The starting design is a nanobody of 115 residues, modelled against a pyridoxamine 5'-phosphate oxidase family protein from Streptomyces.

Target sequence: MQFQNNAFRALDRQECLRLLAKVPVGRVVYTRQALPAVLPINFSLDSDASVLLCTSPDSDLVRAIDGVVVAFEADEFDAATGSGWSVVVTGQATVVTDPTEHDRLSQTGPTSWMPLRDPVFVRIESEMVTGRELKGTRGPR

Starting nanobody: EVQLVESGGGLVQAGESLRLSCAASGSVSDIRYTGWYRQPPGKQREGVAAILSSGLKLYAESVKGRFAISKANAKNTVYLQMNSLRPEDTAVYYCKVWGEFDSYWGQGTQVTVSS

The two are predicted to dock like this:
């Protein structure tokens, strides 16, 4: 991503959360065996603004991030206008182990584009939410 | 149609153990997971434990370390071993099965823990 002389606008929390709701995929950034890892993943927001992921119970992600602070990033950019936004959520990730919450998320939570027979859910608390908007040098179409 | 029959409830003293079982019969296809809910007196029904088709086990925080869920696949039976019972565990315990499109409930079995 290359920024131009246009001012970047820092986004407030509410705007960041609204923008996150517009895209179905982000990236979780975490540490696995002392190395950085980045995993593109489907997500949704819960009513408390936490980020919800679903994944396979066999996933290394589940073992790597339970109880650990991670980052989650989503963005959307339009090459034609040179405009877009990015949002980073930083917070503690927790594997959902409560059966009542698991049942609720199975009905209302994130859906993986990859079929999952037996999903496990991960919650990332939105402890810190930062975002930036890039205004393009070209008008919208 | 799935029918669920719970057994193993009863009256016990605090610190004792009980084992609940839930036997499923009928057309038991496409089960995603099976578990136990409970309804304490005057309160909403809450999830206690579940076992996913992968074998992964989920527990409410209030029972973790005391209760253990297990499954006998050949018998279509799910068990809940309840150890170190407390008066607050007093409730009607319900077996629940989640299929792909439906869920099914048992009739419930009473567990009463006296101090």

All structures and effects described here are a model's predictions, plausible but untested by experiment. Numbering runs sequentially along each chain, not by an antibody scheme, and residues belong to the nanobody unless marked as the target's.

CDR2 supplies much of the starting interface. Leu52 rests against target Asp118, while Ser53 and Ser54 hydrogen-bond to it. Leu58 lies on target Thr97, Pro99 and His102, and Tyr59 pairs backbones with target Thr97. In CDR1, Ile31 makes a backbone hydrogen bond to target Arg117. Framework Tyr37 and CDR3 residues Lys96 and Trp98 converge on Asp103 in a target helix, and framework Gly47 makes a backbone hydrogen bond to target Thr100. Each mutant is compared with the parent sequence, the best design so far.

What is the expected binding outcome of Tyr33Phe + Lys96Phe relative to the starting design?

Result: Likely much impaired. Tyr33 in CDR1 only grazes target His102, whereas Lys96 forms a salt bridge with target Asp103. Phenylalanine cannot pair with that acid, which may explain the loss, but the mutant cannot be placed reliably and neither swap is isolated.

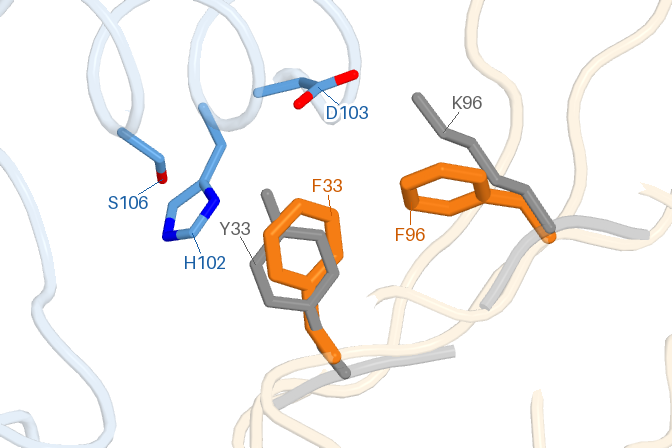
Tyr33Phe + Lys96Phe laid onto the parent's pose, with old side chains gray, new ones orange, and target His102, Asp103 and Ser106 blue. Dashes in these pictures mark polar contacts in a single prediction; the text counts only contacts that most of the models share.

If we swap in Tyr33Asn + Leu56Asp + Lys96Asn, does the binder hold onto the target any differently?

Result: Yes, it is predicted to lose much of its hold. Asn96 lacks the charge that pairs with target Asp103, and Asn33 lacks the ring. Leu56 in CDR2 brushes target Pro57 and Val120, and an acid there might repel target Asp118. With no dependable pose, these remain inferences.

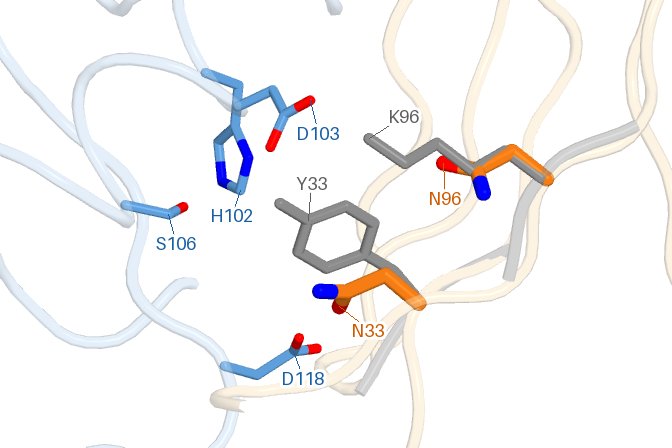
Lys96Asn and Tyr33Asn laid onto the parent's pose, beside target His102, Asp103, Ser106 and Asp118.

If the Ser53Phe + Leu58Tyr mutant were made, would it lose grip on the target?

Result: Yes, its grip is expected to loosen. Phe53 has no hydroxyl to offer target Asp118, and tyrosine may be too bulky where Leu58 fits against target Thr97, Pro99 and His102. The new contacts are uncertain.

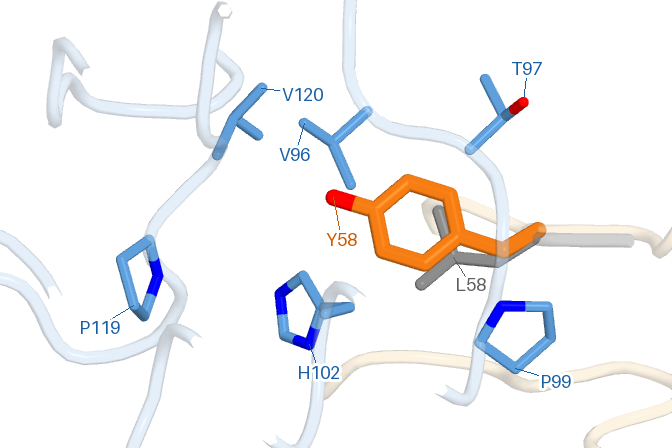
Leu58Tyr among target Val96, Thr97, Pro99, His102, Pro119 and Val120.

Any binding penalty from Tyr33Phe + Leu58His?

Result: Yes, a large predicted penalty. Position 33 loses its hydroxyl, and a polar ring replaces the leucine lying on target Thr97, Pro99 and His102. No convincing pose emerges. This patch may prefer an aliphatic side chain, although Tyr33Phe could equally be responsible.

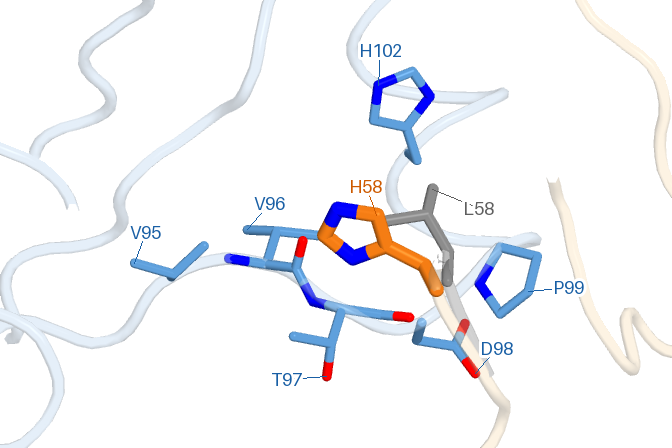
Leu58His laid onto the parent's pose, near target Val95 through Pro99 and His102.

How is Leu52Phe + Leu56Arg expected to bind relative to the parent sequence?

Result: Likely better, and both swaps are carried forward. Phe52 keeps leucine's contact with target Asp118 and also reaches target His102. Where Leu56 only skims the surface, Arg56 forms a salt bridge with target Asp118 and a hydrogen bond to the backbone of target Pro119. The broader ring and complementary charge seem to outweigh the hydrogen bonds to target Asp118 lost by Ser53 and the Ser54 backbone.

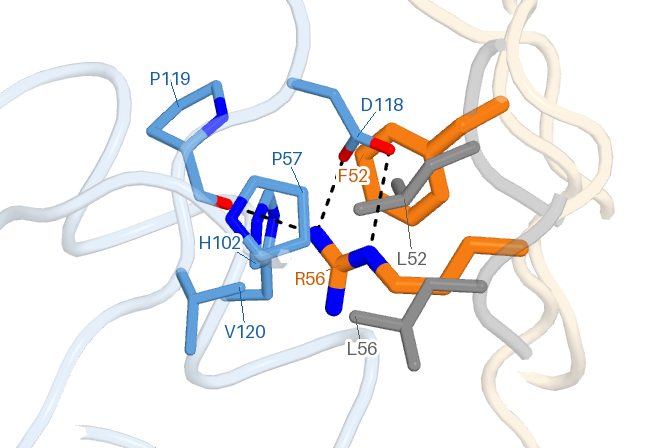
Leu52Phe + Leu56Arg with target Pro57, His102, Asp118, Pro119 and Val120.

With Lys57Thr + Trp98His + Glu100Pro swapped in, does the binder hold on any differently?

Result: Yes, it is predicted to hold on better, and all three swaps join the parent sequence. Positions 57 in CDR2 and 100 in CDR3 make no lasting target contact before or after. Trp98 hydrogen-bonds to target Asp103 and leans on it and target Gln107, while His98 hardly reaches the aspartate. Arg32 also comes close to the like-charged target Arg117. These contacts do not explain the gain.

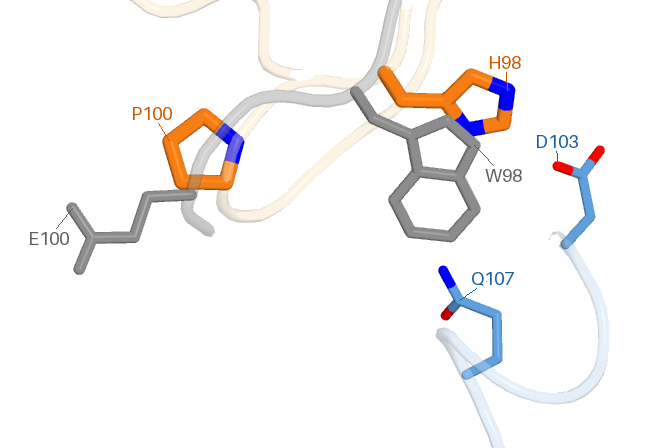
Trp98His and Glu100Pro with target Asp103 and Gln107.

Would a Phe52Ile + Tyr59Leu mutant lose grip on the target?

Result: Yes, its modelled grip loosens sharply. Ile52 still meets target His102 and Asp118, and Leu59 grazes target Thr97 and Pro99, as Tyr59 now does in the parent. Tyr33 and Ser54 even gain packing, so the contacts leave the loss unexplained. Both swaps remove an aromatic ring, whose shape may matter.

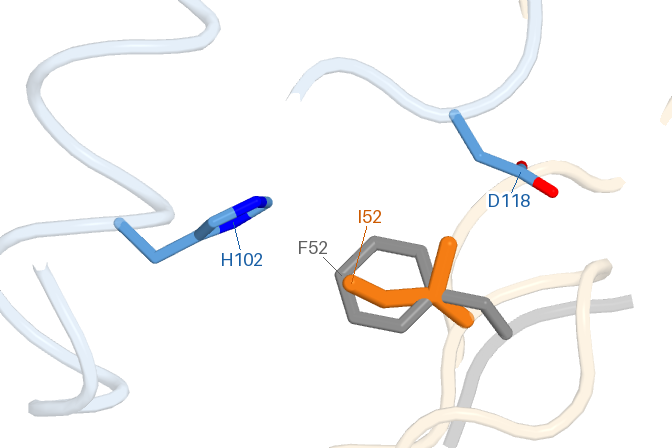
Phe52Ile beside target His102 and Asp118.

Is there a binding penalty from Ile31Asp + Tyr33Ser?

Result: Yes, a heavy one is predicted. In the current parent, Tyr33 rests on target His102 and hydrogen-bonds to target Asp103, and serine is probably too short to do both. Ile31 bonds to target Arg117 through the backbone, so an acidic side chain need not help. The mutant's placement is unresolved.

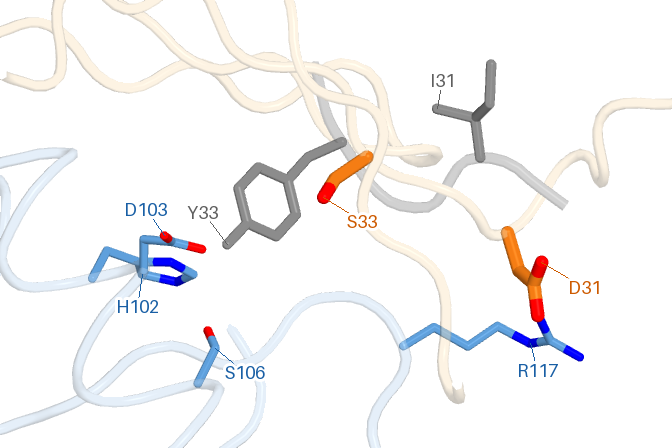
Ile31Asp + Tyr33Ser with target His102, Asp103, Ser106 and Arg117.

What binding outcome is expected from Phe101Asp + Asp102Glu relative to the parent sequence?

Result: Likely improved, and both swaps are kept. Neither CDR3 position touches the target consistently, before or after, but Asp30 in CDR1 gains a salt bridge with target Arg117. The benefit may therefore be indirect, perhaps through a shift in how the loops sit.

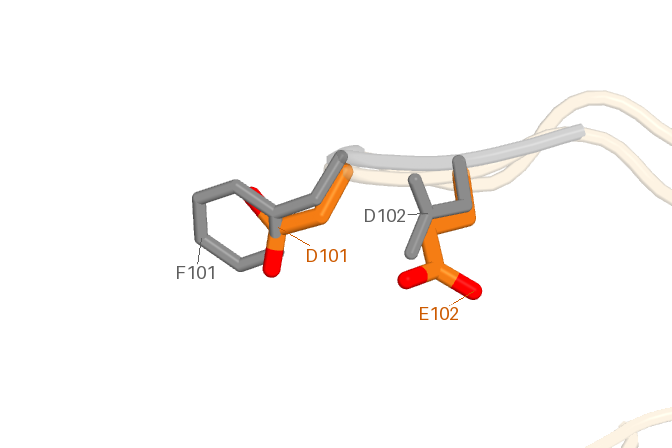
Phe101Asp + Asp102Glu, with no target residue close enough to be drawn.

If we swap in Arg56Gly + Tyr59Phe, does the binder's hold change?

Result: Yes, its predicted hold is far weaker. Gly56 gives up arginine's salt bridge with target Asp118, hydrogen bond to target Pro119 and packing against target Val120. Asp30 and Ile31 also let go of target Arg117. Phe59 keeps tyrosine's light contacts, so the missing arginine is the likelier cause, though it is not tested alone.

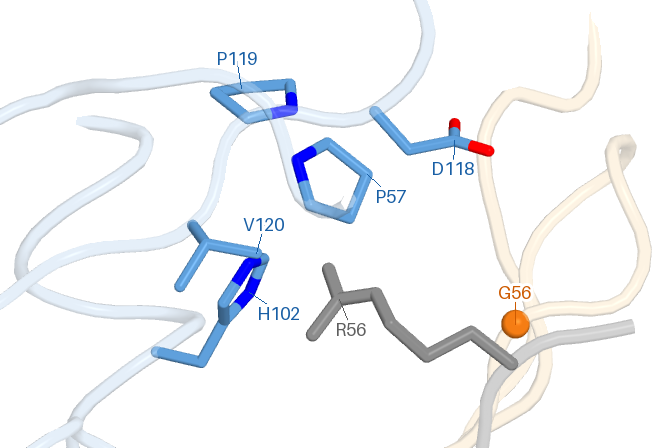
Arg56Gly with target Pro57, His102, Asp118, Pro119 and Val120.

If Tyr33Pro + Phe52Tyr + Ser53Pro were made, would it lose grip?

Result: Yes, its grip is expected to loosen greatly. Tyr52 adds a hydrogen bond to target His102, but Pro33 loses target His102 and Asp103, and Pro53 loses the bond Ser53 now makes to target Arg117. Residues 30 to 32 also leave that arginine. Proline has no hydroxyl and constrains the backbone, so it may distort both loops.

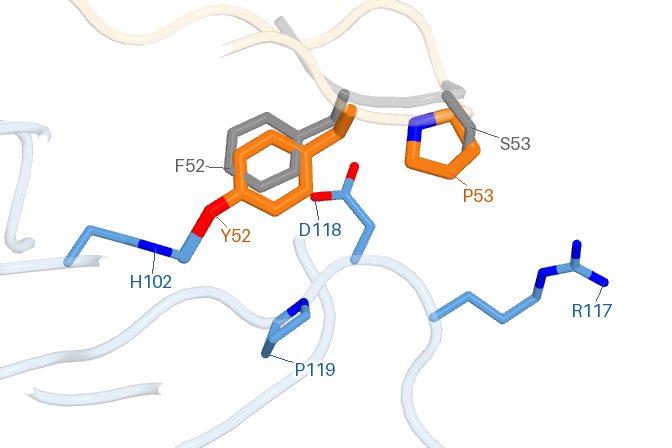
Phe52Tyr and Ser53Pro with target His102, Arg117, Asp118 and Pro119.

Any cost to binding from Arg32Gly + Phe52Ile?

Result: Yes, a steep computed cost. Gly32 removes a positive charge beside target Arg117, but also the side chain lying against it, and may make CDR1 floppier. Ile52 removes the ring next to target His102 and Asp118. The model finds no trustworthy arrangement, and the two effects cannot be separated.

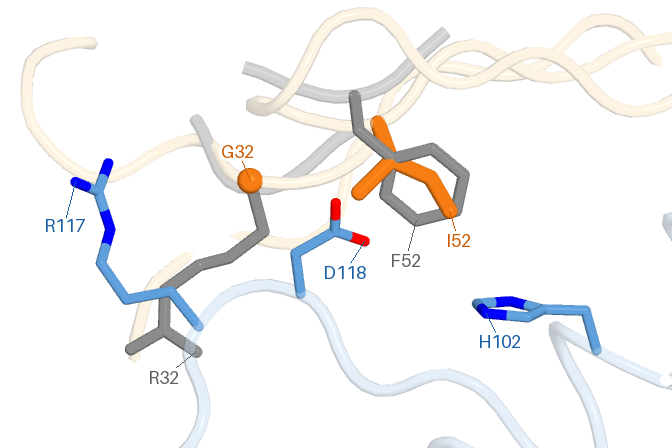
Arg32Gly + Phe52Ile with target His102, Arg117 and Asp118.

How is Ile31Phe + Phe52Ile + Ser54Phe expected to bind compared with the parent sequence?

Result: Likely far worse. Phe54 cannot reproduce serine's side-chain hydrogen bond to target Asp118, Phe31 adds bulk near the backbone link to target Arg117, and position 52 again loses its ring. Any of these could contribute, and the new contacts cannot be assigned with confidence.

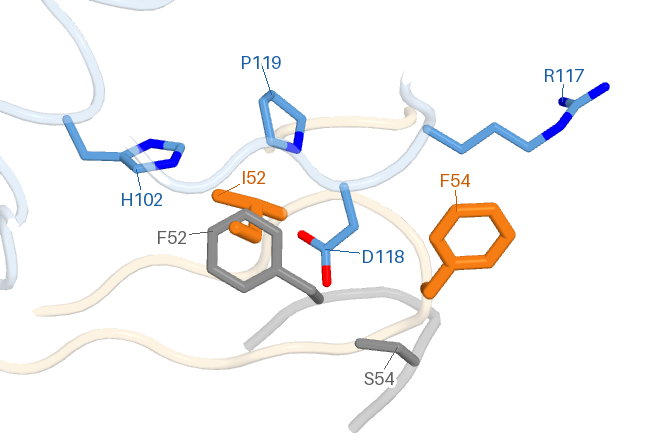
Phe52Ile and Ser54Phe with target His102, Arg117, Asp118 and Pro119.

Does swapping in Ile31Leu + Tyr59Thr change how the binder holds on?

Result: Yes, it is predicted to hold less well. Leu31 retains the backbone bond to target Arg117, Thr59 still skims target Thr97 and Pro99, and Ala60 gains contact with that proline. The contacts offer no clear cause, though the original side chains may help shape their loops.

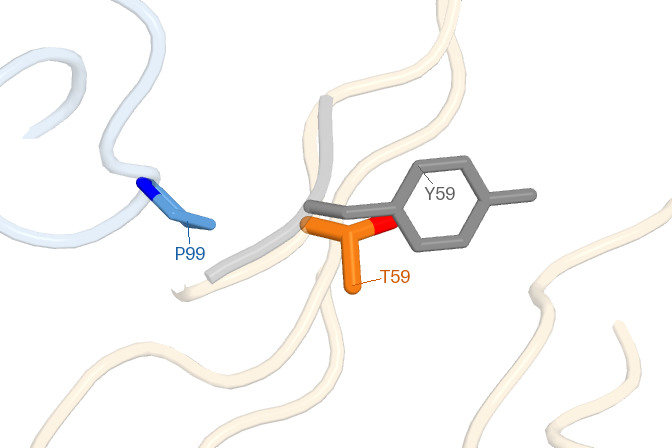
Tyr59Thr beside target Pro99.

Would the binder lose grip with Arg32Asp + Phe52Tyr + His98Arg?

Result: Yes, its modelled grip loosens. Each swap looks attractive locally: Asp32 turns a like-charge encounter with target Arg117 into a salt bridge, Tyr52 adds a hydrogen bond to target His102 and contact with target Pro119, and Arg98 pairs with target Asp103 and bonds to target Ser106. However, Asp30 and Ile31 lose target Arg117, and Tyr33 lifts off target His102. The new interactions may be displacing more useful ones.

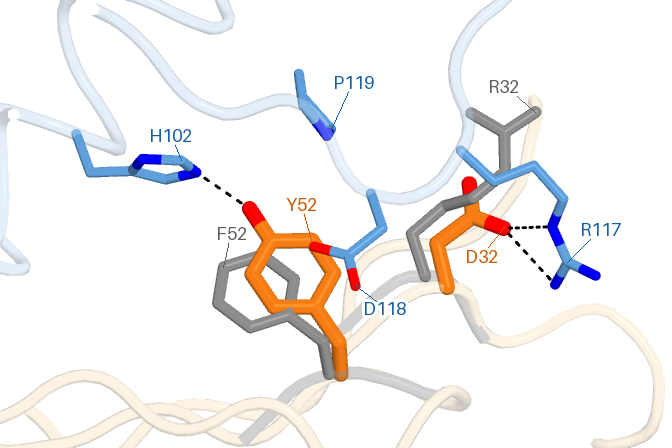
Phe52Tyr and Arg32Asp with target His102, Arg117, Asp118 and Pro119.

Any binding penalty from Phe52Tyr + Lys96Tyr?

Result: Yes, a penalty is predicted. Tyr52 again bonds to target His102 and reaches target Pro119, while Tyr96 only brushes target Asp103, as Lys96 does in this parent. Arg56 gains packing against target Asp118, but Arg32 leaves target Arg117. That lost packing or the cost of burying a hydroxyl may matter, though the contacts do not settle it.

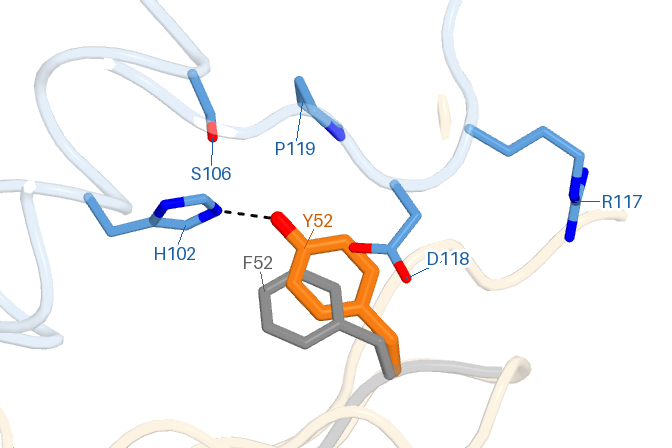
Phe52Tyr with target His102, Ser106, Arg117, Asp118 and Pro119.

The best design overall carries Leu52Phe + Leu56Arg + Lys57Thr + Trp98His + Glu100Pro + Phe101Asp + Asp102Glu. It is predicted to bind far better than the start, with moderate confidence in the modelled interface.

Final nanobody: EVQLVESGGGLVQAGESLRLSCAASGSVSDIRYTGWYRQPPGKQREGVAAIFSSGRTLYAESVKGRFAISKANAKNTVYLQMNSLRPEDTAVYYCKVHGPDESYWGQGTQVTVSS

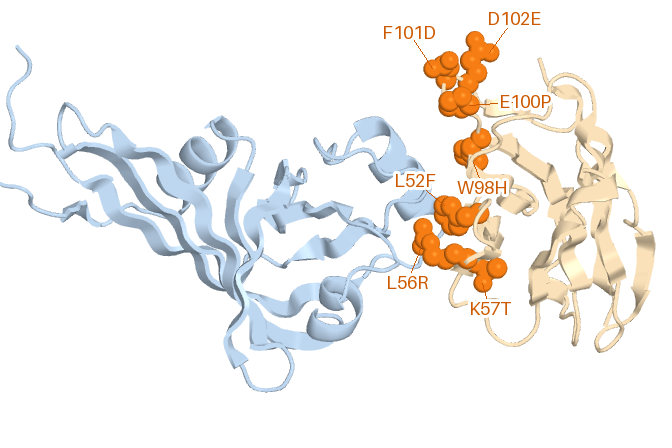
The whole final complex, with the target pale blue, the binder pale orange and side chains that differ from the start as orange spheres.

What does this target want from a binder?

The predictions favor a CDR2 that combines packing around target His102 with polar partners for target Asp118. That means phenylalanine at 52, a long, positive arginine at 56, a small hydrogen-bonding serine at 54, and leucine at 58 against target Thr97, Pro99 and His102. Tyrosines at 33 and 37 supply rings and hydrogen bonds at the target helix bearing Asp103, with the Gly47 backbone bonding to target Thr100. Target Arg117 is held by acidic Asp30, the Ile31 backbone, Arg32 packing and the Ser53 hydroxyl. Thr57, His98, Pro100, Asp101 and Glu102 are favored in their tested combinations, despite little or no direct contact.

The predictions disfavor mutants that replace Tyr33, Leu58 or Arg56, put isoleucine or tyrosine at 52, or put phenylalanine or proline in place of the CDR2 serines. Those altering Ile31, Arg32, Tyr59 or Lys96 also fare worse. Since every mutant combines swaps, these preferences are inferred from groups of changes. Across them, an added hydrogen bond or salt bridge does not assure better predicted binding, especially when existing contacts are lost along the way.